# Mutating a nanobody against a T9SS sorting domain

The target was a T9SS type A sorting domain-containing protein from a Bacteroidota bacterium, possibly a single domain of it: MVKIYPNPTHQNLTIEGDNLKTIRITDLLGREVFRKELQPKMSRQQIELPVLHSGVYLYTIHTINDTKSGKLLIE

The starting nanobody was: EVQLVESGGGLVQAGGSLRLSCAASGSTSDFFMIGWYRQAPGKQRVVVASILSTGILLYSNSVKGRFTISRDNAKNTVYLQMNSLKPEDTAVYYCWLLFQSNRSYWGQGTQVTVSS

Predicted complex (target, then binder):
Amino acid sequence: MVKIYPNPTHQNLTIEGDNLKTIRITDLLGREVFRKELQPKMSRQQIELPVLHSGVYLYTIHTINDTKSGKLLIE
Amino acid sequence: EVQLVESGGGLVQAGGSLRLSCAASGSTSDFFMIGWYRQAPGKQRVVVASILSTGILLYSNSVKGRFTISRDNAKNTVYLQMNSLKPEDTAVYYCWLLFQSNRSYWGQGTQVTVSS
């Protein structure tokens, strides 16, 4: 199970889950605004995003076995 | 729980057309976004086209003007009309549904192959 919070956020994210490999964030048109390789041995990781225009973005988190996607609100 | 089933993929010559369908087996009343991603061999899965719950249609630059997304609410089905197909459109096409709750679902994918 993958959790990402806070949502909404300004720049800080926490990602919780097992076997985390990558996170990718795009705008709604699929243009990548952020990508990071995660540390699979850490079940809880903090990420600082670049300064992004406020709005709705899409995140995609890859684990060894799964892909989880959702919306991320930037304020 | 929702299941998404894609159909309509196949082999087509460059310049040809295909229409993909994605049938949802469950309630989609609280959706935020539904649409299509594709994944070419060795590449990441990327968005192609989507419909927001507001009715706004979004297209990636690579397909704008050639592809049209639409939705038939009575059939609970989303379509992707693909015209002027190019070899670089060759990919597995996945239907994707994102709910307002932030739950999301993927279809199993349908292969589209465009030969020169």
């Amino acid at each position: 199970m993958v959790k990402i919070y806070p949502n909404p956020t300004h720049q800080n994210l926490t990602i919780e889950g097992d076997n985390l490999k990558t996170i990718r964030i795009t705008d709604l048109l699929g243009r990548e605004v952020f990508r990071k390789e995660l540390q699979p041995k850490m079940s809880r990781q903090q990420i600082e995003l670049p300064v992004l225009h406020s709005g709705v973005y899409l995140y995609t988190i890859h684990t060894i076995n799964d892909t989880k996607s959702g919306k991320l609100l930037i304020e | 729980e929702v299941q998404l089933v894609e159909s309509g993929g196949g082999l087509v010559q460059a310049g040809g057309s295909l229409r993909l369908s994605c049938a949802a087996s469950g309630s989609t009343s609280d959706f935020f976004m539904i649409g299509w991603y594709r994944q070419a061999p060795g590449k990441q899965r990327v968005v192609v086209a989507s419909i927001l719950s507001t009715g706004i249609l979004l297209y990636s630059n690579s397909v704008k003007g050639r592809f049209t997304i639409s939705r038939d609410n009575a059939k609970n089905t989303v379509y992707l009309q693909m015209n002027s197909l190019k070899p670089e459109d060759t990919a597995v096409y996945y239907c994707w549904l994102l709910f307002q709750s932030n739950r999301s679902y993927w279809g199993q994918g349908t292969q589209v192959t465009v030969s020169s």

The site was a face of target strands, including V56, L58 and the run from T67 to K71, beside a loop bearing L28 and L29. Initially, the binder's CDR3 lay along target S69 to K71, CDR1 covered V56 and L58, and CDR2 met the loop. Numbering is sequential along each chain, without an antibody scheme. Every structure and outcome here was computed, and none was measured.

## Round 1

L52Q left predicted binding essentially unchanged. In CDR2, leucine had made no consistent contact, whereas glutamine hydrogen-bonded to the backbone of target L28. An exposed hydrogen bond competes with water and may add little. The starting design remained the current lead.

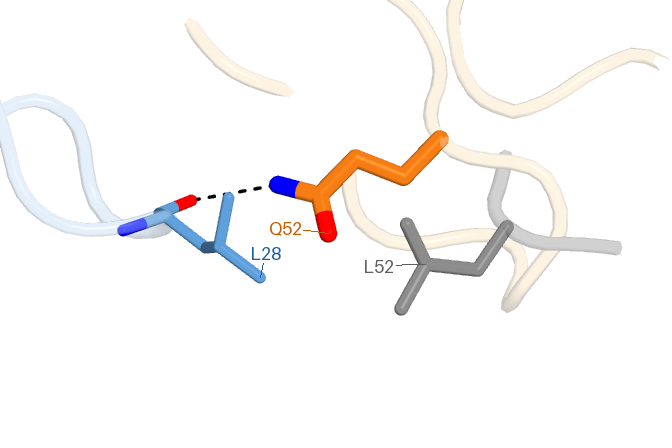
L52Q near target L28, with the old side chain gray, the new one orange and target residues blue. The close-ups each come from a single predicted structure, whose polar contacts are dashed; the text counts only contacts that most of the models share.

## Round 2

F32Y/F99Y was predicted to boost binding and became the current lead. Each mutation added a hydroxyl to a ring. Y32 in CDR1 still rested on target V56 and K71, while Y99 in CDR3 only grazed K71. Elsewhere, binder V47, W96 and W106 gained packing on target L58, G70 and S69, respectively, suggesting a closer overall fit.

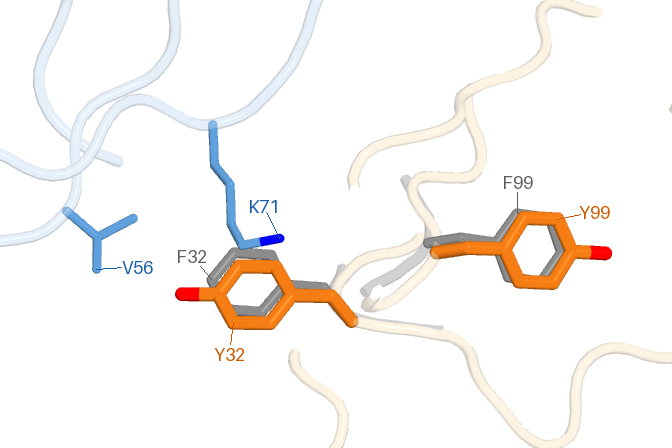
F32Y/F99Y with target V56 and K71.

## Round 3

L98V ranked far lower. This CDR3 leucine had lain against target G70 and K71, and the variant could not be placed reliably. Glycine leaves the strand's backbone exposed, and the shorter valine may have been unable to cover it.

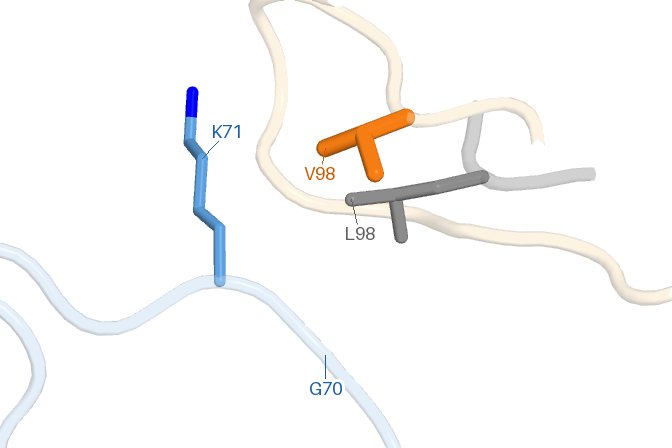
L98V with target G70 and K71.

## Round 4

W96N/N102D was predicted to diminish binding sharply. In CDR3, W96 had spanned target L58, S69 and G70, but asparagine merely brushed S69. D102 kept the hydrogen bond to target K71's backbone and added a salt bridge to K71 and hydrogen bonds to target Y59 and K68. These polar gains apparently could not replace the broad ring.

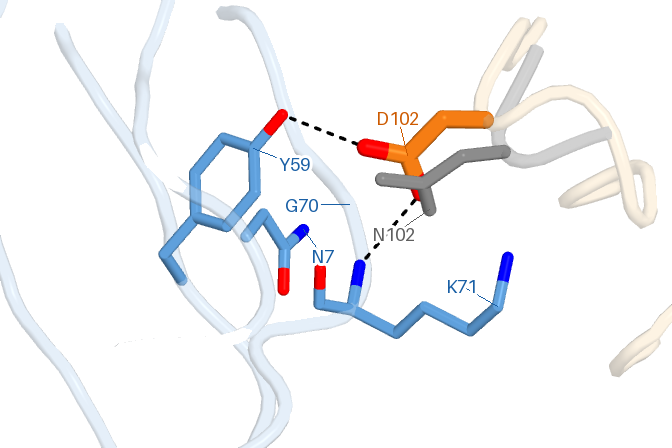
N102D with target N7, Y59, G70 and K71.

## Round 5

Y32F/I56R/N102D also ranked much lower. F32 kept its packing partners, and CDR2 position 56 made no lasting contact with either side chain. D102 traded its hydrogen bond to target K71's backbone for a salt bridge, and binder W106 left target S69. No single mutation could be blamed.

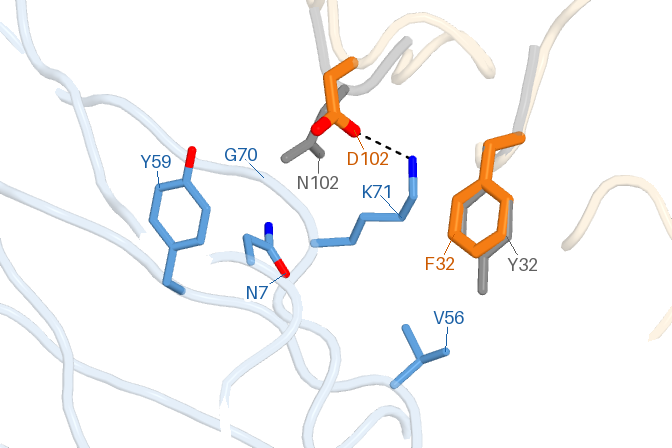
N102D and Y32F with target N7, V56, Y59, G70 and K71.

## Round 6

Y32E/L98I greatly reduced predicted binding, leaving no dependable model of the complex. Both residues had packed around target K71. Glutamate would cover the neighboring V56 poorly, and isoleucine branches near the backbone like valine, so either could have been responsible.

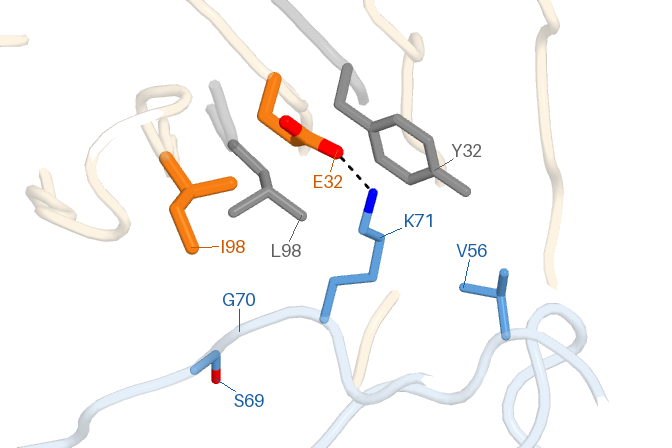
Y32E/L98I with target V56, S69, G70 and K71.

## Round 7

Y99T was expected to hurt binding. Both side chains only skimmed target K71, so direct contacts did not explain the result. Binder W96 lost target G70 and W106 lost S69, hinting that the ring helped position CDR3.

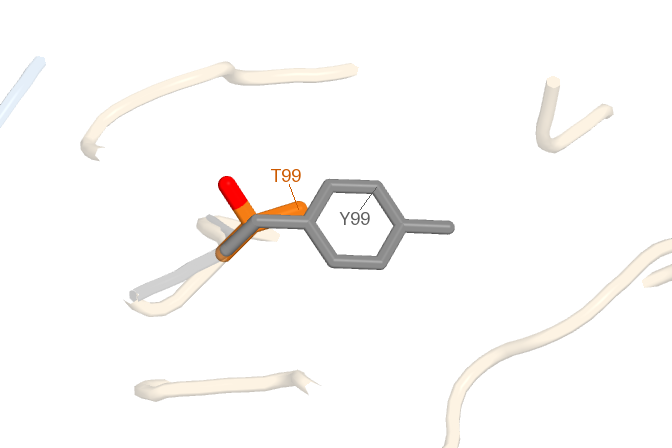
Y99T, with no target residue near enough to draw.

## Round 8

Y32F/Q100E/S104E ranked lower. In CDR3, E100 and E104 retained their backbone hydrogen bonds and formed salt bridges with target K71 and K68, respectively. F32 additionally reached target L28, but binder V47 lost target L58 and W96 lost G70. Pairing both lysines was not enough in this combination.

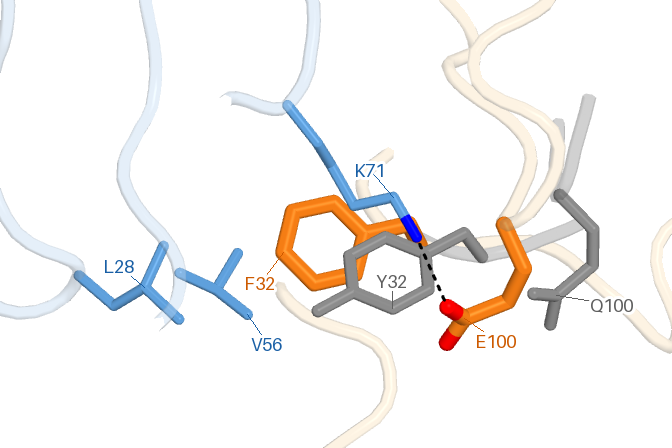
Y32F and Q100E with target L28, V56 and K71.

## Round 9

Y32F alone reduced predicted binding. The ring still sat on target V56 and K71, yet binder V47 and W96 again lost target L58 and G70. Tyrosine's extra reach may have set the angle of approach. Its removal could also have contributed to the declines in rounds 5 and 8.

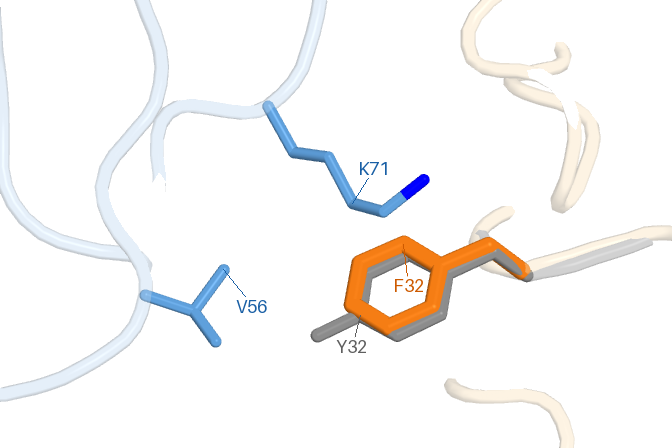
Y32F with target V56 and K71.

## Round 10

L98Y was expected to hurt binding severely, and no credible binding arrangement emerged. The ring was probably too bulky for leucine's place against target G70 and K71. Since valine had also fared badly, this position seemed to need a particular size and shape.

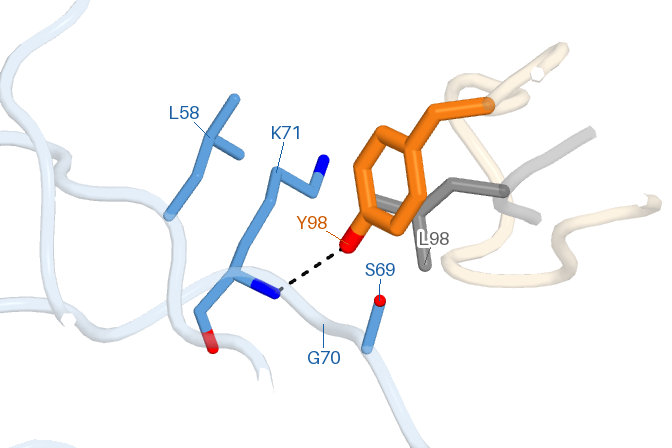
L98Y with target L58, S69, G70 and K71.

## Round 11

Y32F/N102E/S104L ranked far below the current lead, with its placement uncertain. N102 and S104 had hydrogen-bonded to the backbone of target K71 and S69. Longer side chains may have crowded that strand, although Y32F already carried a cost.

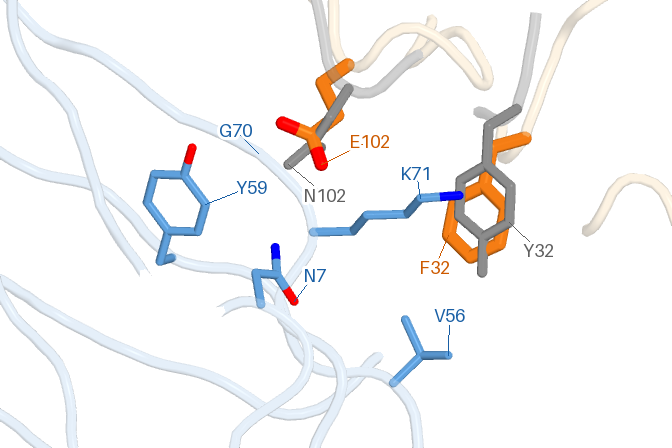
N102E and Y32F with target N7, V56, Y59, G70 and K71.

## Round 12

Y59V/N102Q strongly diminished predicted binding and gave no trustworthy complex. Binder Y59, in CDR2, had only just touched target L29. Glutamine's extra carbon may have displaced the amide that bonded to target K71, but the two effects were not separated.

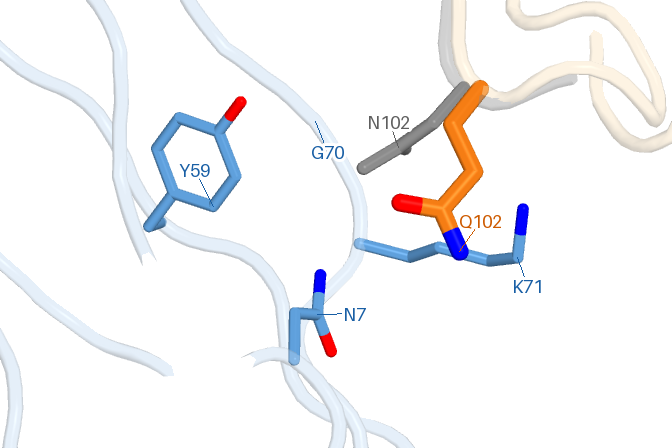
N102Q, with the variant laid onto the earlier design's pose, beside target N7, Y59, G70 and K71.

## Round 13

L98I/N102Y/S104T ranked much lower, again without a settled orientation. All three CDR3 residues had contacted target S69 to K71. Added bulk or altered branching may have spoiled their close approach.

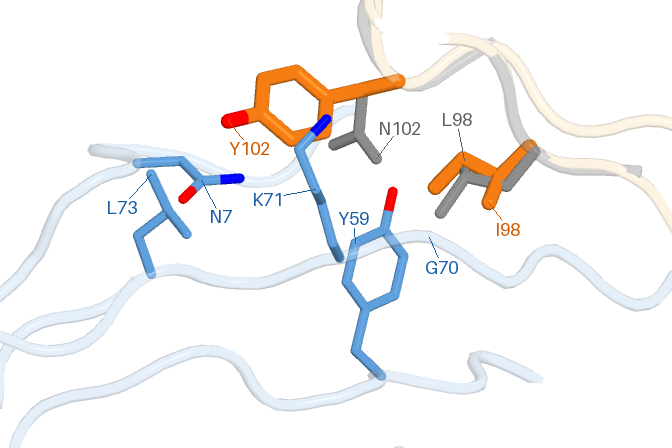
N102Y and L98I, overlaid on the earlier design's pose, with target N7, Y59, G70, K71 and L73.

## Round 14

Y32H/L58F/N102A was predicted to diminish binding heavily, and could not be positioned with confidence. Histidine offered target V56 a smaller, more polar ring, phenylalanine added rigid bulk in CDR2 opposite target L28 and L29, and alanine removed the amide beside target K71. Any of these could have mattered.

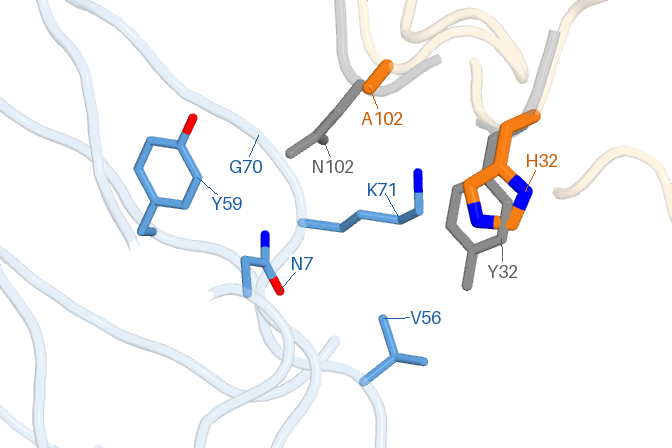
Y32H and N102A, overlaid on the earlier design's pose, with target N7, V56, Y59, G70 and K71.

## Round 15

Y32W/N102D/R103E improved predicted binding and became the current lead. W32 presented a larger ring to target V56 and K71. D102 only grazed target K68 and K71, and CDR3 position 103 still had no stable contact. Binder S104 gained a hydrogen bond to target K68, while Q100 lost its backbone bond to K71.

The ring may have helped, as may the added negative charge near the lysines, but no mutation was isolated. N102D had also appeared in two much lower-ranked variants.

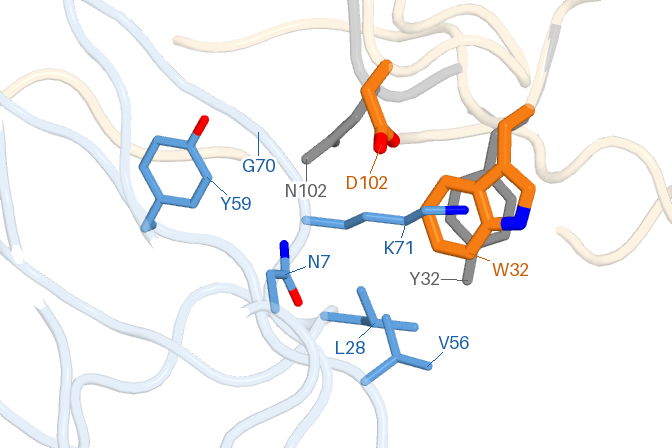
Y32W and N102D with target N7, L28, V56, Y59, G70 and K71.

## Round 16

W96N ranked lower. Asparagine hydrogen-bonded to target S69 but gave up tryptophan's packing on L58, S69 and G70, and binder Y37, L98 and S104 each lost a contact. As round 4 had suggested, a broad nonpolar surface seemed to suit this spot better than a small amide.

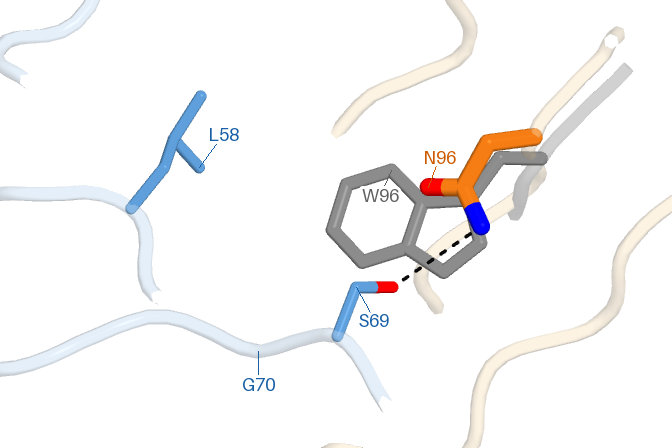
W96N with target L58, S69 and G70.

## Round 17

L58M was predicted to boost binding and became the current lead. Binder leucine had touched target L28 and L29, whereas methionine lay on L28 and G30. Its flexible chain may have followed the loop better. Binder W32 gained target L28 and framework Y37 gained T60, although a few contacts were lost, including that of W96 with target G70.

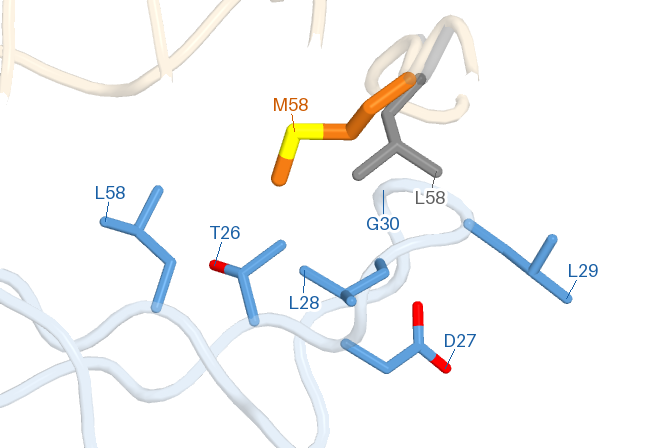
L58M, with the old binder laid onto the new pose, beside target T26, D27, L28, L29, G30 and L58.

## The final design and what the target favors

The best design carried F32W/L58M/F99Y/N102D/R103E. It ranked far above the start, and its interface was predicted with confidence.

Its sequence was: EVQLVESGGGLVQAGGSLRLSCAASGSTSDFWMIGWYRQAPGKQRVVVASILSTGILMYSNSVKGRFTISRDNAKNTVYLQMNSLKPEDTAVYYCWLLYQSDESYWGQGTQVTVSS

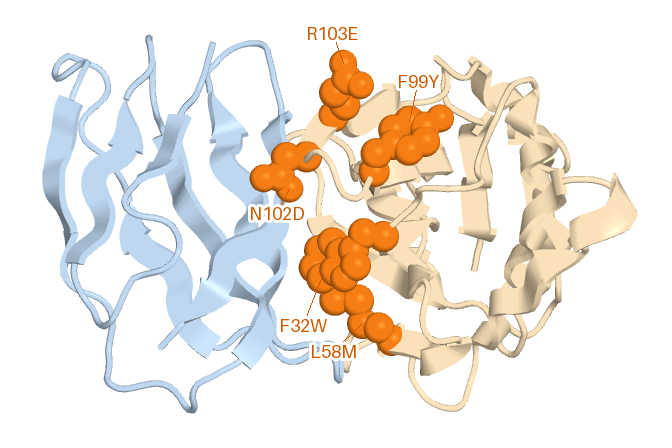
The final complex, with the target pale blue, the binder pale orange and side chains differing from the start as orange spheres.

The predictions favored nonpolar coverage of the target's strands and adjoining loop. At binder position 32, over target V56 and K71, that meant tyrosine or tryptophan rather than phenylalanine. It also meant tryptophan at 96 over target L58 and S69, leucine at 98 against G70, and methionine at 58 along L28 and G30. Tyrosine at 99 was preferred to threonine despite scant contact. The framework extended the interface, with binder Y37 hydrogen-bonding to target T60 and S69, Q44 to T22 and R24, and V47 packing on target L58.

Near target K68 to K71, the predictions leaned toward small polar residues, asparagine or aspartate at binder 102 and serine at 104, though alternatives were tried only in combination. They argued against resizing L98, shrinking the rings at 32, 96 or 99, or giving up packing for salt bridges to the target's lysines.